The target is 8-oxo-dGTP diphosphatase from Actinomycetota.

Target sequence: MSRRPSAHPRLRVRTLDSTPCPRPAVRAPAAACVDPVRRDRVDPGPYDAGVISPDAPRLIVAAAIVDHLERPRTILAARRSAPKSLAGRWEFPGGKIEAGETPQAALHRELAEELGVEVSLGDRLPGPESGWPVANGYRMHVWFARITSGVPAPLQDHDELRWLTLPEAFSVPWLEPDVPIVTALLDELSA

Starting binder sequence: PPPRSRRLRNFLRFLREFKEHRRERRGRRPAAFSEALIYFILKYAREAGFSEEEIEIVERFLRQ

Modelled complex:
């Protein structure tokens, strides 16, 4: 699975779709930032984030956008329109982390670019510590998120958005690496 | 029998990471996957174009 970084300017004014916006109810834990494996850089300084760690894992970030952070009942899925090899398949929206970005900043940027929304981040979906494996050696962290501003619209790399109830979670053809992640999400929410 | 495709190997690898994580998180022998969840994963595999032989492999993996 691959996600292209966006270069398009943000659009905030108008969407054709209207979706319910649930209220958040969960305190986000302090982000356990991905620490580079280089221990000799115990104090790289927060001002030096990401750019100097060539050994950092190839990390993608994505959001499980939900109606309600504490008791999610629906998740937002996005159907890819590009590239052609992925078109028609559904994913959690997100993308690659760019130089100088924290994972959270990258996720906020990607959601603004792709969907035209701002979010409050909740907990990270429990998963392998290094992230869920995806294509081409990338690993992916998935964060619960709730929309705080804007109405989601498929502005870039997607052509349809759909709110899925939990029983409907497999009603769309997810990207293959996302299937285990959807499975884990359902397992987590039904526990 | 034909060798497993790269696509099937990758799909099984993704599913294996989930099974291992689930075991670690629960701290005990995890409950088997529900029949509904197995059904949906196999339905996805058919729609994604895996062969019937490949689907059998996925099913056995999920039921282990």
């Amino acid at each position: 699975m691959s996600r292209r970084p966006s270069a398009h300017p943000r659009l905030r004014v108008r969407t054709l779709d209207s979706t319910p916006c649930p209220r958040p109810a969960v305190r986000a834990p302090a982000a356990a930032c991905v620490d580079p494996v280089r221990r000799d850089r115990v104090d790289p300084g927060p001002y030096d984030a990401g750019v100097i760690s060539p050994d950092a894992p190839r990390l993608i970030v994505a959001a499980a956008i939900v109606d309600h952070l504490e008791r999610p009942r629906t998740i937002l899925a996005a159907r890819r329109s590009a590239p052609k090899s992925l078109a028609g398949r559904w994913e959690f929206p997100g993308g690659k982390i760019e130089a100088g970005e924290t994972p959270q900043a990258a996720l906020h940027r990607e959601l603004a670019e792709e969907l035209g929304v701002e979010v409050s981040l909740g907990d990270r979906l429990p998963g392998p510590e290094s992230g869920w494996p995806v294509a081409n050696g990338y690993r992916m962290h998935v964060w619960f998120a709730r929309i705080t501003s804007g109405v989601p619209a498929p502005l870039q790399d997607h052509d349809e958005l759909r709110w899925l109830t939990l029983p409907e979670a497999f009603s769309v053809p997810w990207l293959e690496p996302d299937v285990p992640i959807v499975t884990a999400l359902l397992d987590e929410l039904s526990a | 029998p034909p060798p497993r495709s790269r696509r099937l190997r990758n799909f099984l690898r993704f599913l294996r990471e989930f099974k291992e994580h689930r075991r670690e998180r629960r701290g005990r022998r995890p409950a088997a996957f529900s029949e509904a969840l197995i059904y949906f994963i196999l339905k996805y595999a058919r729609e994604a174009g895996f062969s019937e032989e490949e689907i059998e492999i996925v099913e056995r993996f999920l039921r282990q």

Every structure and binding outcome here comes from computation, with nothing measured experimentally.

## Design 1: R7L, F14M

R7L and F14M changed the binder's first helix. The starting sequence could not be placed reliably on the target, so neither old residue had known partners. Predicted binding was reduced. The variant's position was also uncertain, leaving no contacts to explain the result.

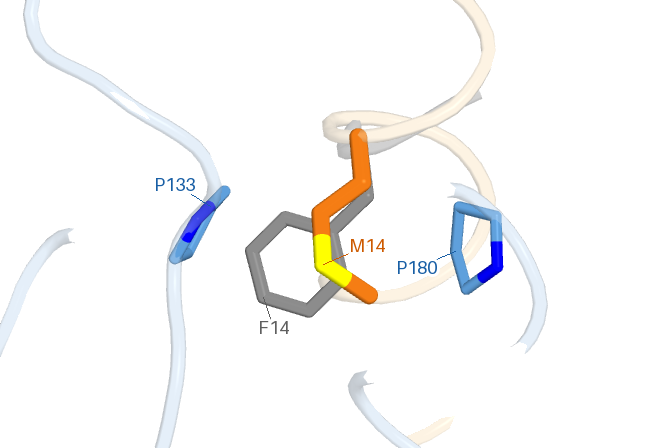
F14M near target P133 and P180, with the old side chain gray, the new one orange and target residues blue. Here and below, any dashes link polar atoms that lie close in one sampled model; the description keeps to bonds found in a majority of the models.

## Design 2: R7Y, R22H

R7Y and R22H put rings in place of two first-helix arginines, neither with a defined contact. This design came out behind in the prediction. It removed positive charge, but without a dependable pose the cause stayed unclear.

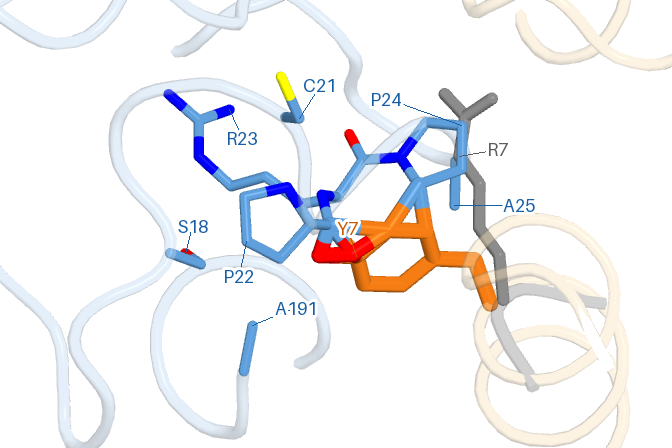
R7Y with target residues including C21, P22, R23 and P24.

## Design 3: E17D, L37Y

E17D shortened an acid in the first helix, and L37Y added bulk to the second, both at sites without established partners. The predicted effect was negative, and again no credible binding mode emerged.

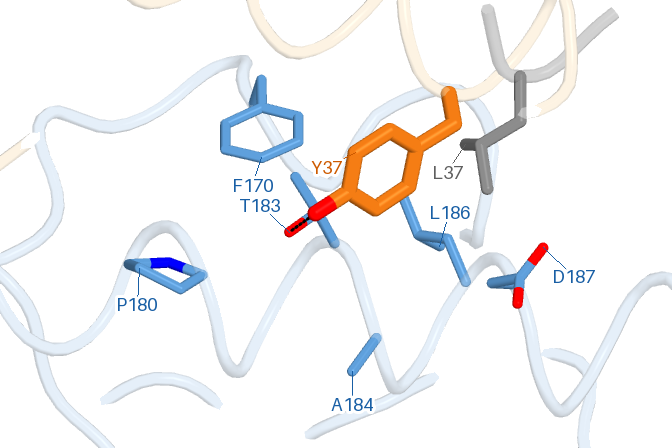
L37Y with target residues including F170, T183 and D187.

## Design 4: F11K, F14M, R22N

F11K, F14M and R22N removed two aromatic rings and an arginine from the first helix, whose contacts were still unknown. Predicted affinity fell. The binder remained unplaced, and the starting sequence stayed the parent.

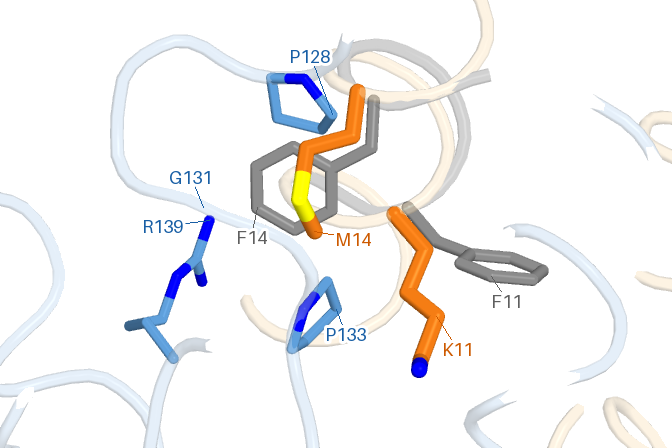
F14M and F11K with target P128, G131, P133 and R139.

## Design 5: R13Y, Y44I

R13Y introduced a ring into the first helix, while Y44I removed one from the second. Neither old residue had an assignable contact. Predicted binding was greatly improved, and this became the parent sequence.

The binder now had a well-defined pose. Its Y13 lay against target Y47 and P133 and hydrogen-bonded to R139, while its I44 packed against target F170 and V179. Tyrosine plausibly suited a proline beside an arginine, and isoleucine a nonpolar patch, though their contributions could not be separated.

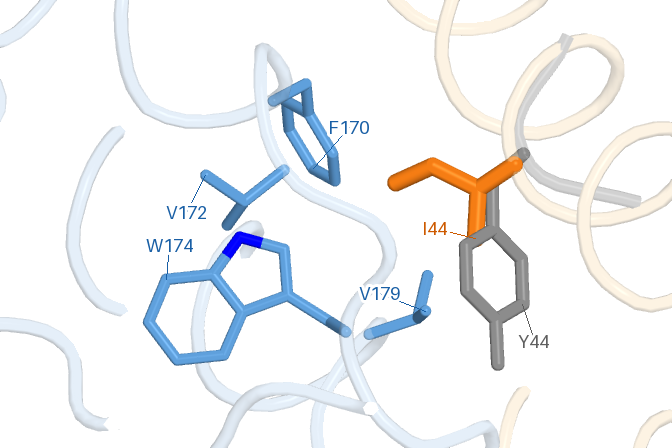
Y44I with target F170, V172, W174 and V179.

## Design 6: E17R

E17R reversed the charge of a first-helix residue that rested on target P133 and formed a salt bridge with R139. Predicted affinity fell sharply, and the pose became unreliable. Because this was the only change, it argued strongly for the glutamate, probably because arginine replaced attraction to target R139 with repulsion.

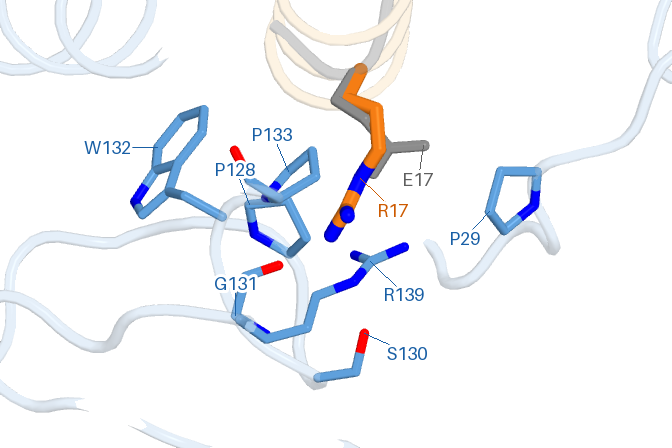
E17R with target residues including W132, P133 and R139.

## Design 7: R16I, R23E, E24F

R16I, R23E and E24F all lay in the first helix. Binder R16 had packed against target P44, whereas the other two had no persistent partners. The design came out far behind in the prediction, with no trustworthy pose. The lost packing or the altered helix charge may have mattered, but the contacts did not settle it.

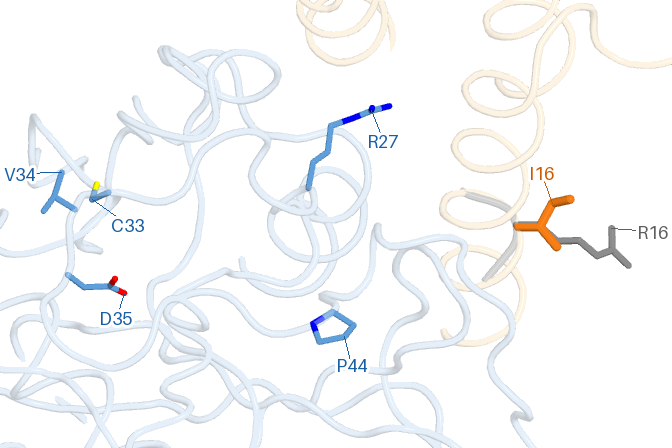
R16I with target residues including V34, D35 and P44.

## Design 8: F11N, A36L

F11N replaced a first-helix ring lying against target E176 and V179, and A36L enlarged a second-helix residue with no regular target contact. The predicted effect was strongly negative, and the binder could no longer be positioned with confidence. A small, polar asparagine probably covered target V179 poorly, although A36L may have contributed.

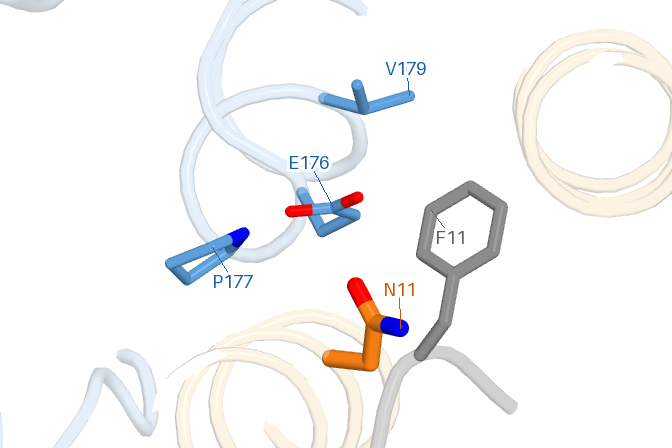
F11N with target E176, P177 and V179.

## Design 9: I44W

I44W enlarged the second-helix residue that sat against target F170 and V179. Predicted affinity rose, and the tryptophan was carried forward.

Binder W44 packed against target P173, W174, E176 and V179 and hydrogen-bonded to the W174 backbone. The indole probably helped by combining a broad surface with a well-placed NH donor. The pose also shifted: binder I41 took over contact with target F170, binder R26 paired with target D187, and binder H21 traded packing on target W132 for a hydrogen bond to the G127 backbone.

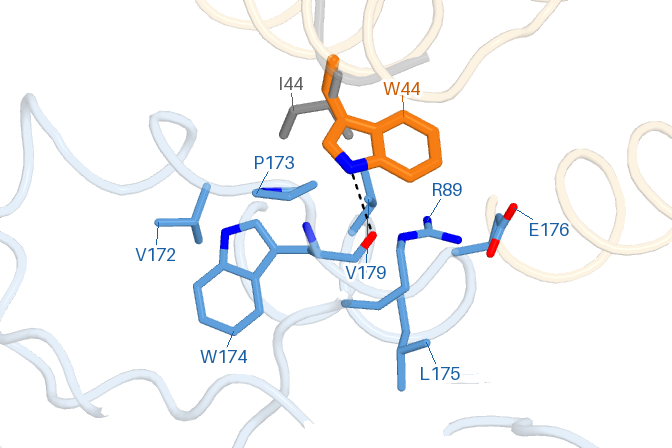
I44W with target residues including P173, W174, E176 and V179.

## Design 10: N10E, E47R, A48E

N10E changed the first helix, and E47R and A48E the second. Binder N10 had packed against target Y47 and D48 and hydrogen-bonded to the D48 backbone. Binder E47 had no consistent partner, and binder A48 only grazed target R89. Predicted binding was greatly reduced.

In a shifted pose, binder E10 merely brushed target A28 and P29, binder R47 hydrogen-bonded to the target F170 backbone, and binder E48 formed a salt bridge with target R89. Binder I41 left target F170, while binder W44 reached it and binder L37 met target D187. The new polar contacts may not have repaid this rearrangement, but no single change could be blamed.

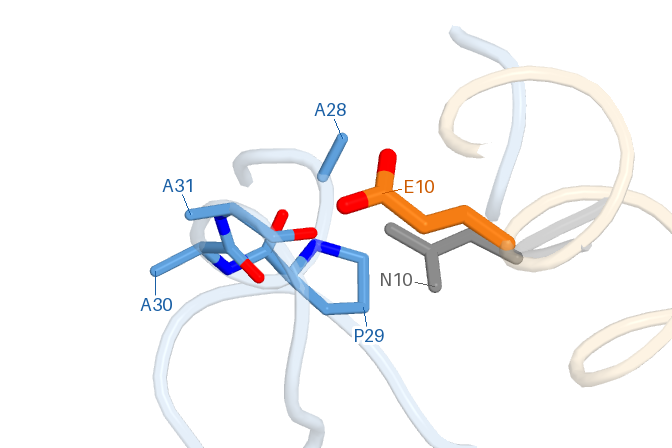
N10E with target A28, P29, A30 and A31.

## Design 11: L37H

L37H altered a second-helix residue that leaned on target T183. The design came out behind in the prediction. The pose moved, with binder H37 keeping that contact and adding a hydrogen bond to target D187. The bond may have been worth less than leucine's nonpolar fit.

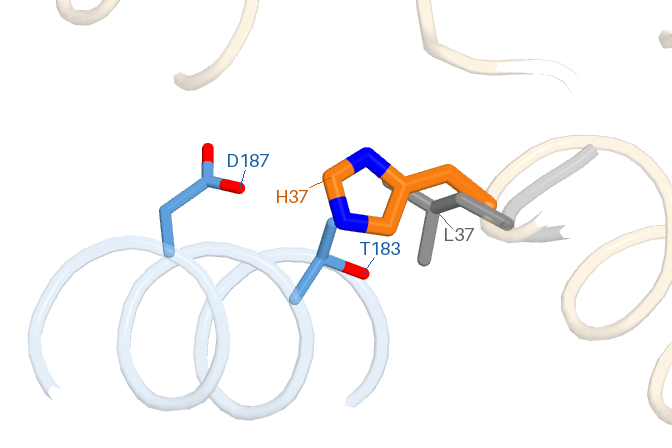
L37H with target T183 and D187.

## Design 12: R4K, R7H

R4K changed a loop residue that hydrogen-bonded to the target D43 backbone. R7H replaced a first-helix arginine that formed a salt bridge with target E176, close to the like charge of target R89. Predicted affinity dropped steeply.

Binder K4 held no lasting contact, while binder H7 packed against and hydrogen-bonded to target E176. As the pose shifted, binder F11 lost target E176 and binder Y13 lost its bond to target R139. Arginine's reach and charge perhaps mattered more than relief from the nearby repulsion.

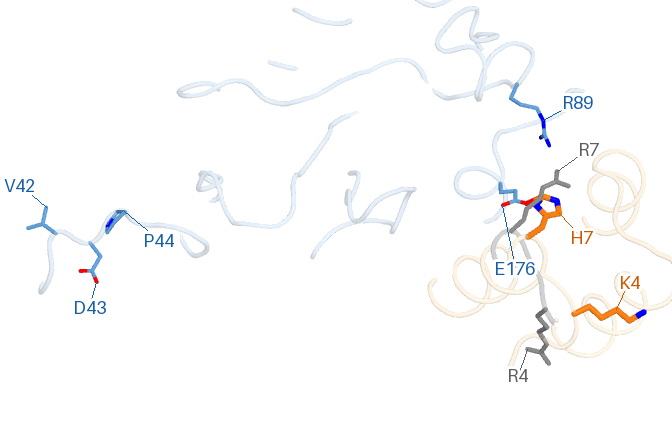
R7H and R4K with target residues including D43, R89 and E176.

## Design 13: R6D, K43M, F61Y

R6D, K43M and F61Y changed one residue in each helix. Binder R6 had lain against target D48 and binder F61 against target V42 and P44, while binder K43 had no stable partner. The predicted effect was heavily negative.

None of the new residues kept a regular target contact, although binder R7 gained packing on target E176 as the pose moved. Repulsion between binder D6 and target D48 was one possible cause, and the lost packing at binder position 61 another.

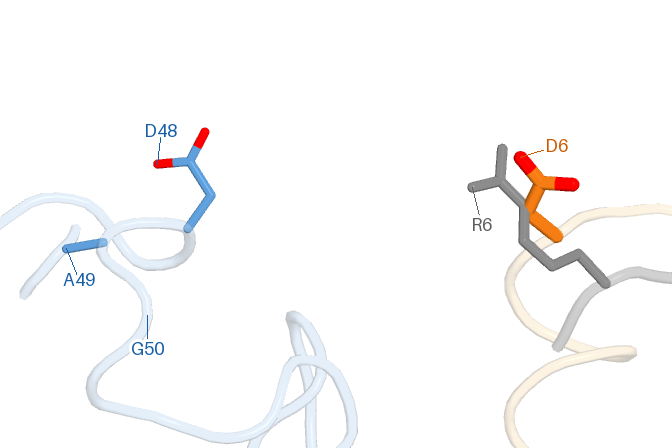
R6D with target D48, A49 and G50.

## Design 14: R26A, W44Y, I57L

R26A removed the binder's salt bridge partner for target D187. W44Y replaced the indole that covered target P173, W174, E176 and V179, and I57L reshaped a third-helix residue touching target V42. Predicted binding was much reduced, and no convincing pose remained.

The starting sequence also had Y44 and lacked a reliable pose. Tyrosine may fit this patch worse than isoleucine or tryptophan, though it was never tested alone.

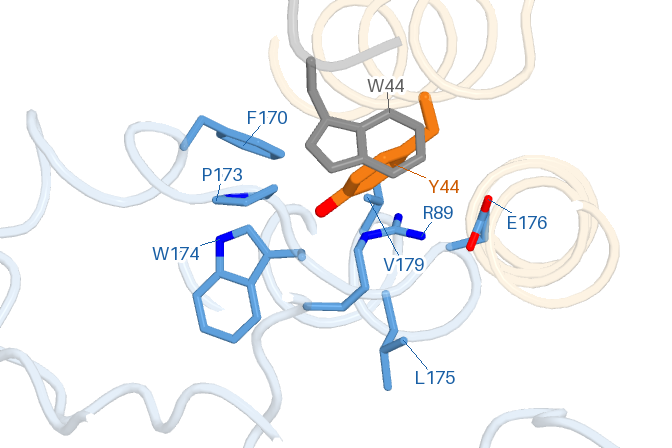
W44Y with target residues including P173, W174, E176 and V179.

## Design 15: N10S, F50N, Q64T

N10S shortened the residue beside target Y47 and D48. In the binder's loops, F50N replaced a ring that skimmed target E176, and Q64T a glutamine that packed against target V42 and hydrogen-bonded to its backbone. The design finished far behind in the prediction.

Binder S10 only brushed target E176, and the other two made no sustained contact. The shifted pose took binder R7 away from target R89, but also separated binder I41 from target V179 and binder W44 from target P173. That loosening of the second helix's packing may have been costly.

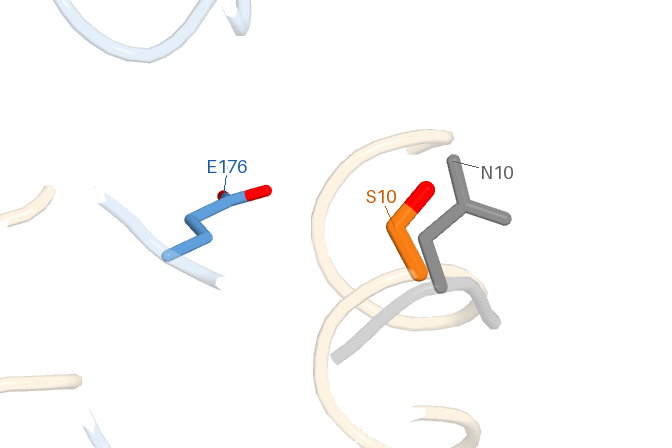
N10S with target E176.

## Design 16: N10E, F14Y, F18L

N10E, F14Y and F18L all changed the first helix. Binder N10 had contacted target Y47 and D48. Binder F14 had packed against target Y47, P133, V134, E176, P177 and P180, and binder F18 against target W132, P180, T183 and A184. Predicted binding was improved, and all three changes were kept.

Binder E10 had no persistent partner, Y14 retained its predecessor's contacts except target Y47, and L18 retained them all. The pose shifted, returning binder H21 to target W132 at the cost of its bond to G127, and parting binder R26 from target D187. The smaller leucine may have let the helix settle better, but the contacts did not clearly explain the gain. N10E had also appeared in design 10, so its own value remained uncertain.

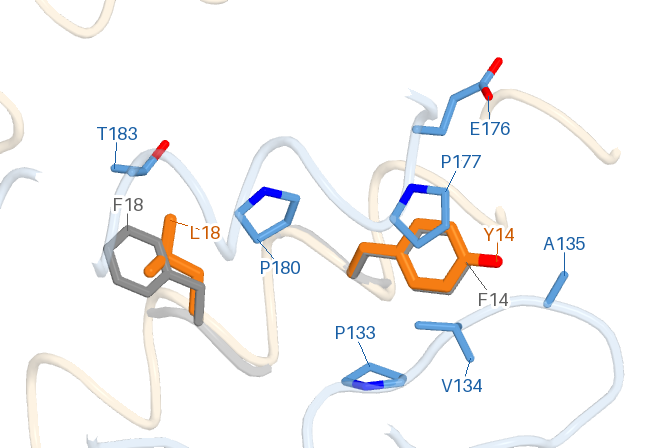
F14Y and F18L with target residues including P133, V134, P177, P180 and T183.

## The final design and the target's preferences

Design 16 was the best overall, far ahead of the start in the prediction and with a confidently modelled interface. It carried N10E, R13Y, F14Y, F18L and Y44W.

Final binder sequence: PPPRSRRLREFLYYLRELKEHRRERRGRRPAAFSEALIYFILKWAREAGFSEEEIEIVERFLRQ

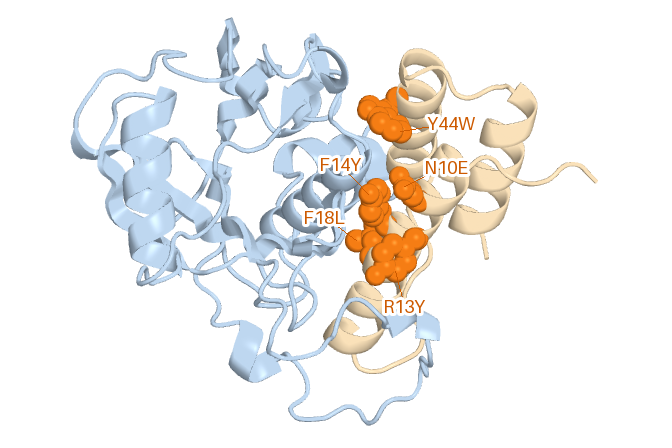
The final complex, with the target pale blue, the binder pale orange and side chains that differ from the start as orange spheres.

The predictions favor two helices laying hydrophobic and aromatic side chains across a proline-rich surface. In the first, binder F11 covers target V179, Y13 and Y14 meet target P133, and Y14 and L18 share target P180. In the second, binder L37 rests on target T183, and F40 and I41 on target F170. Tryptophan is favored at binder position 44, where it both packs and hydrogen-bonds to the target W174 backbone.

Around this core, the predictions favor complementary charge, most clearly binder E17 opposite target R139. Binder R7, R22 and R25 pair with target E176, D187 and E188, respectively, and binder H21 bonds to the target P126 backbone.

The clearest things to avoid are arginine at binder position 17 and histidine at 37. Polar residues at 11, tyrosine at 44 and loss of R7 also look unfavorable, though they were tested only alongside other changes. An added hydrogen bond or salt bridge did not by itself guarantee better predicted binding.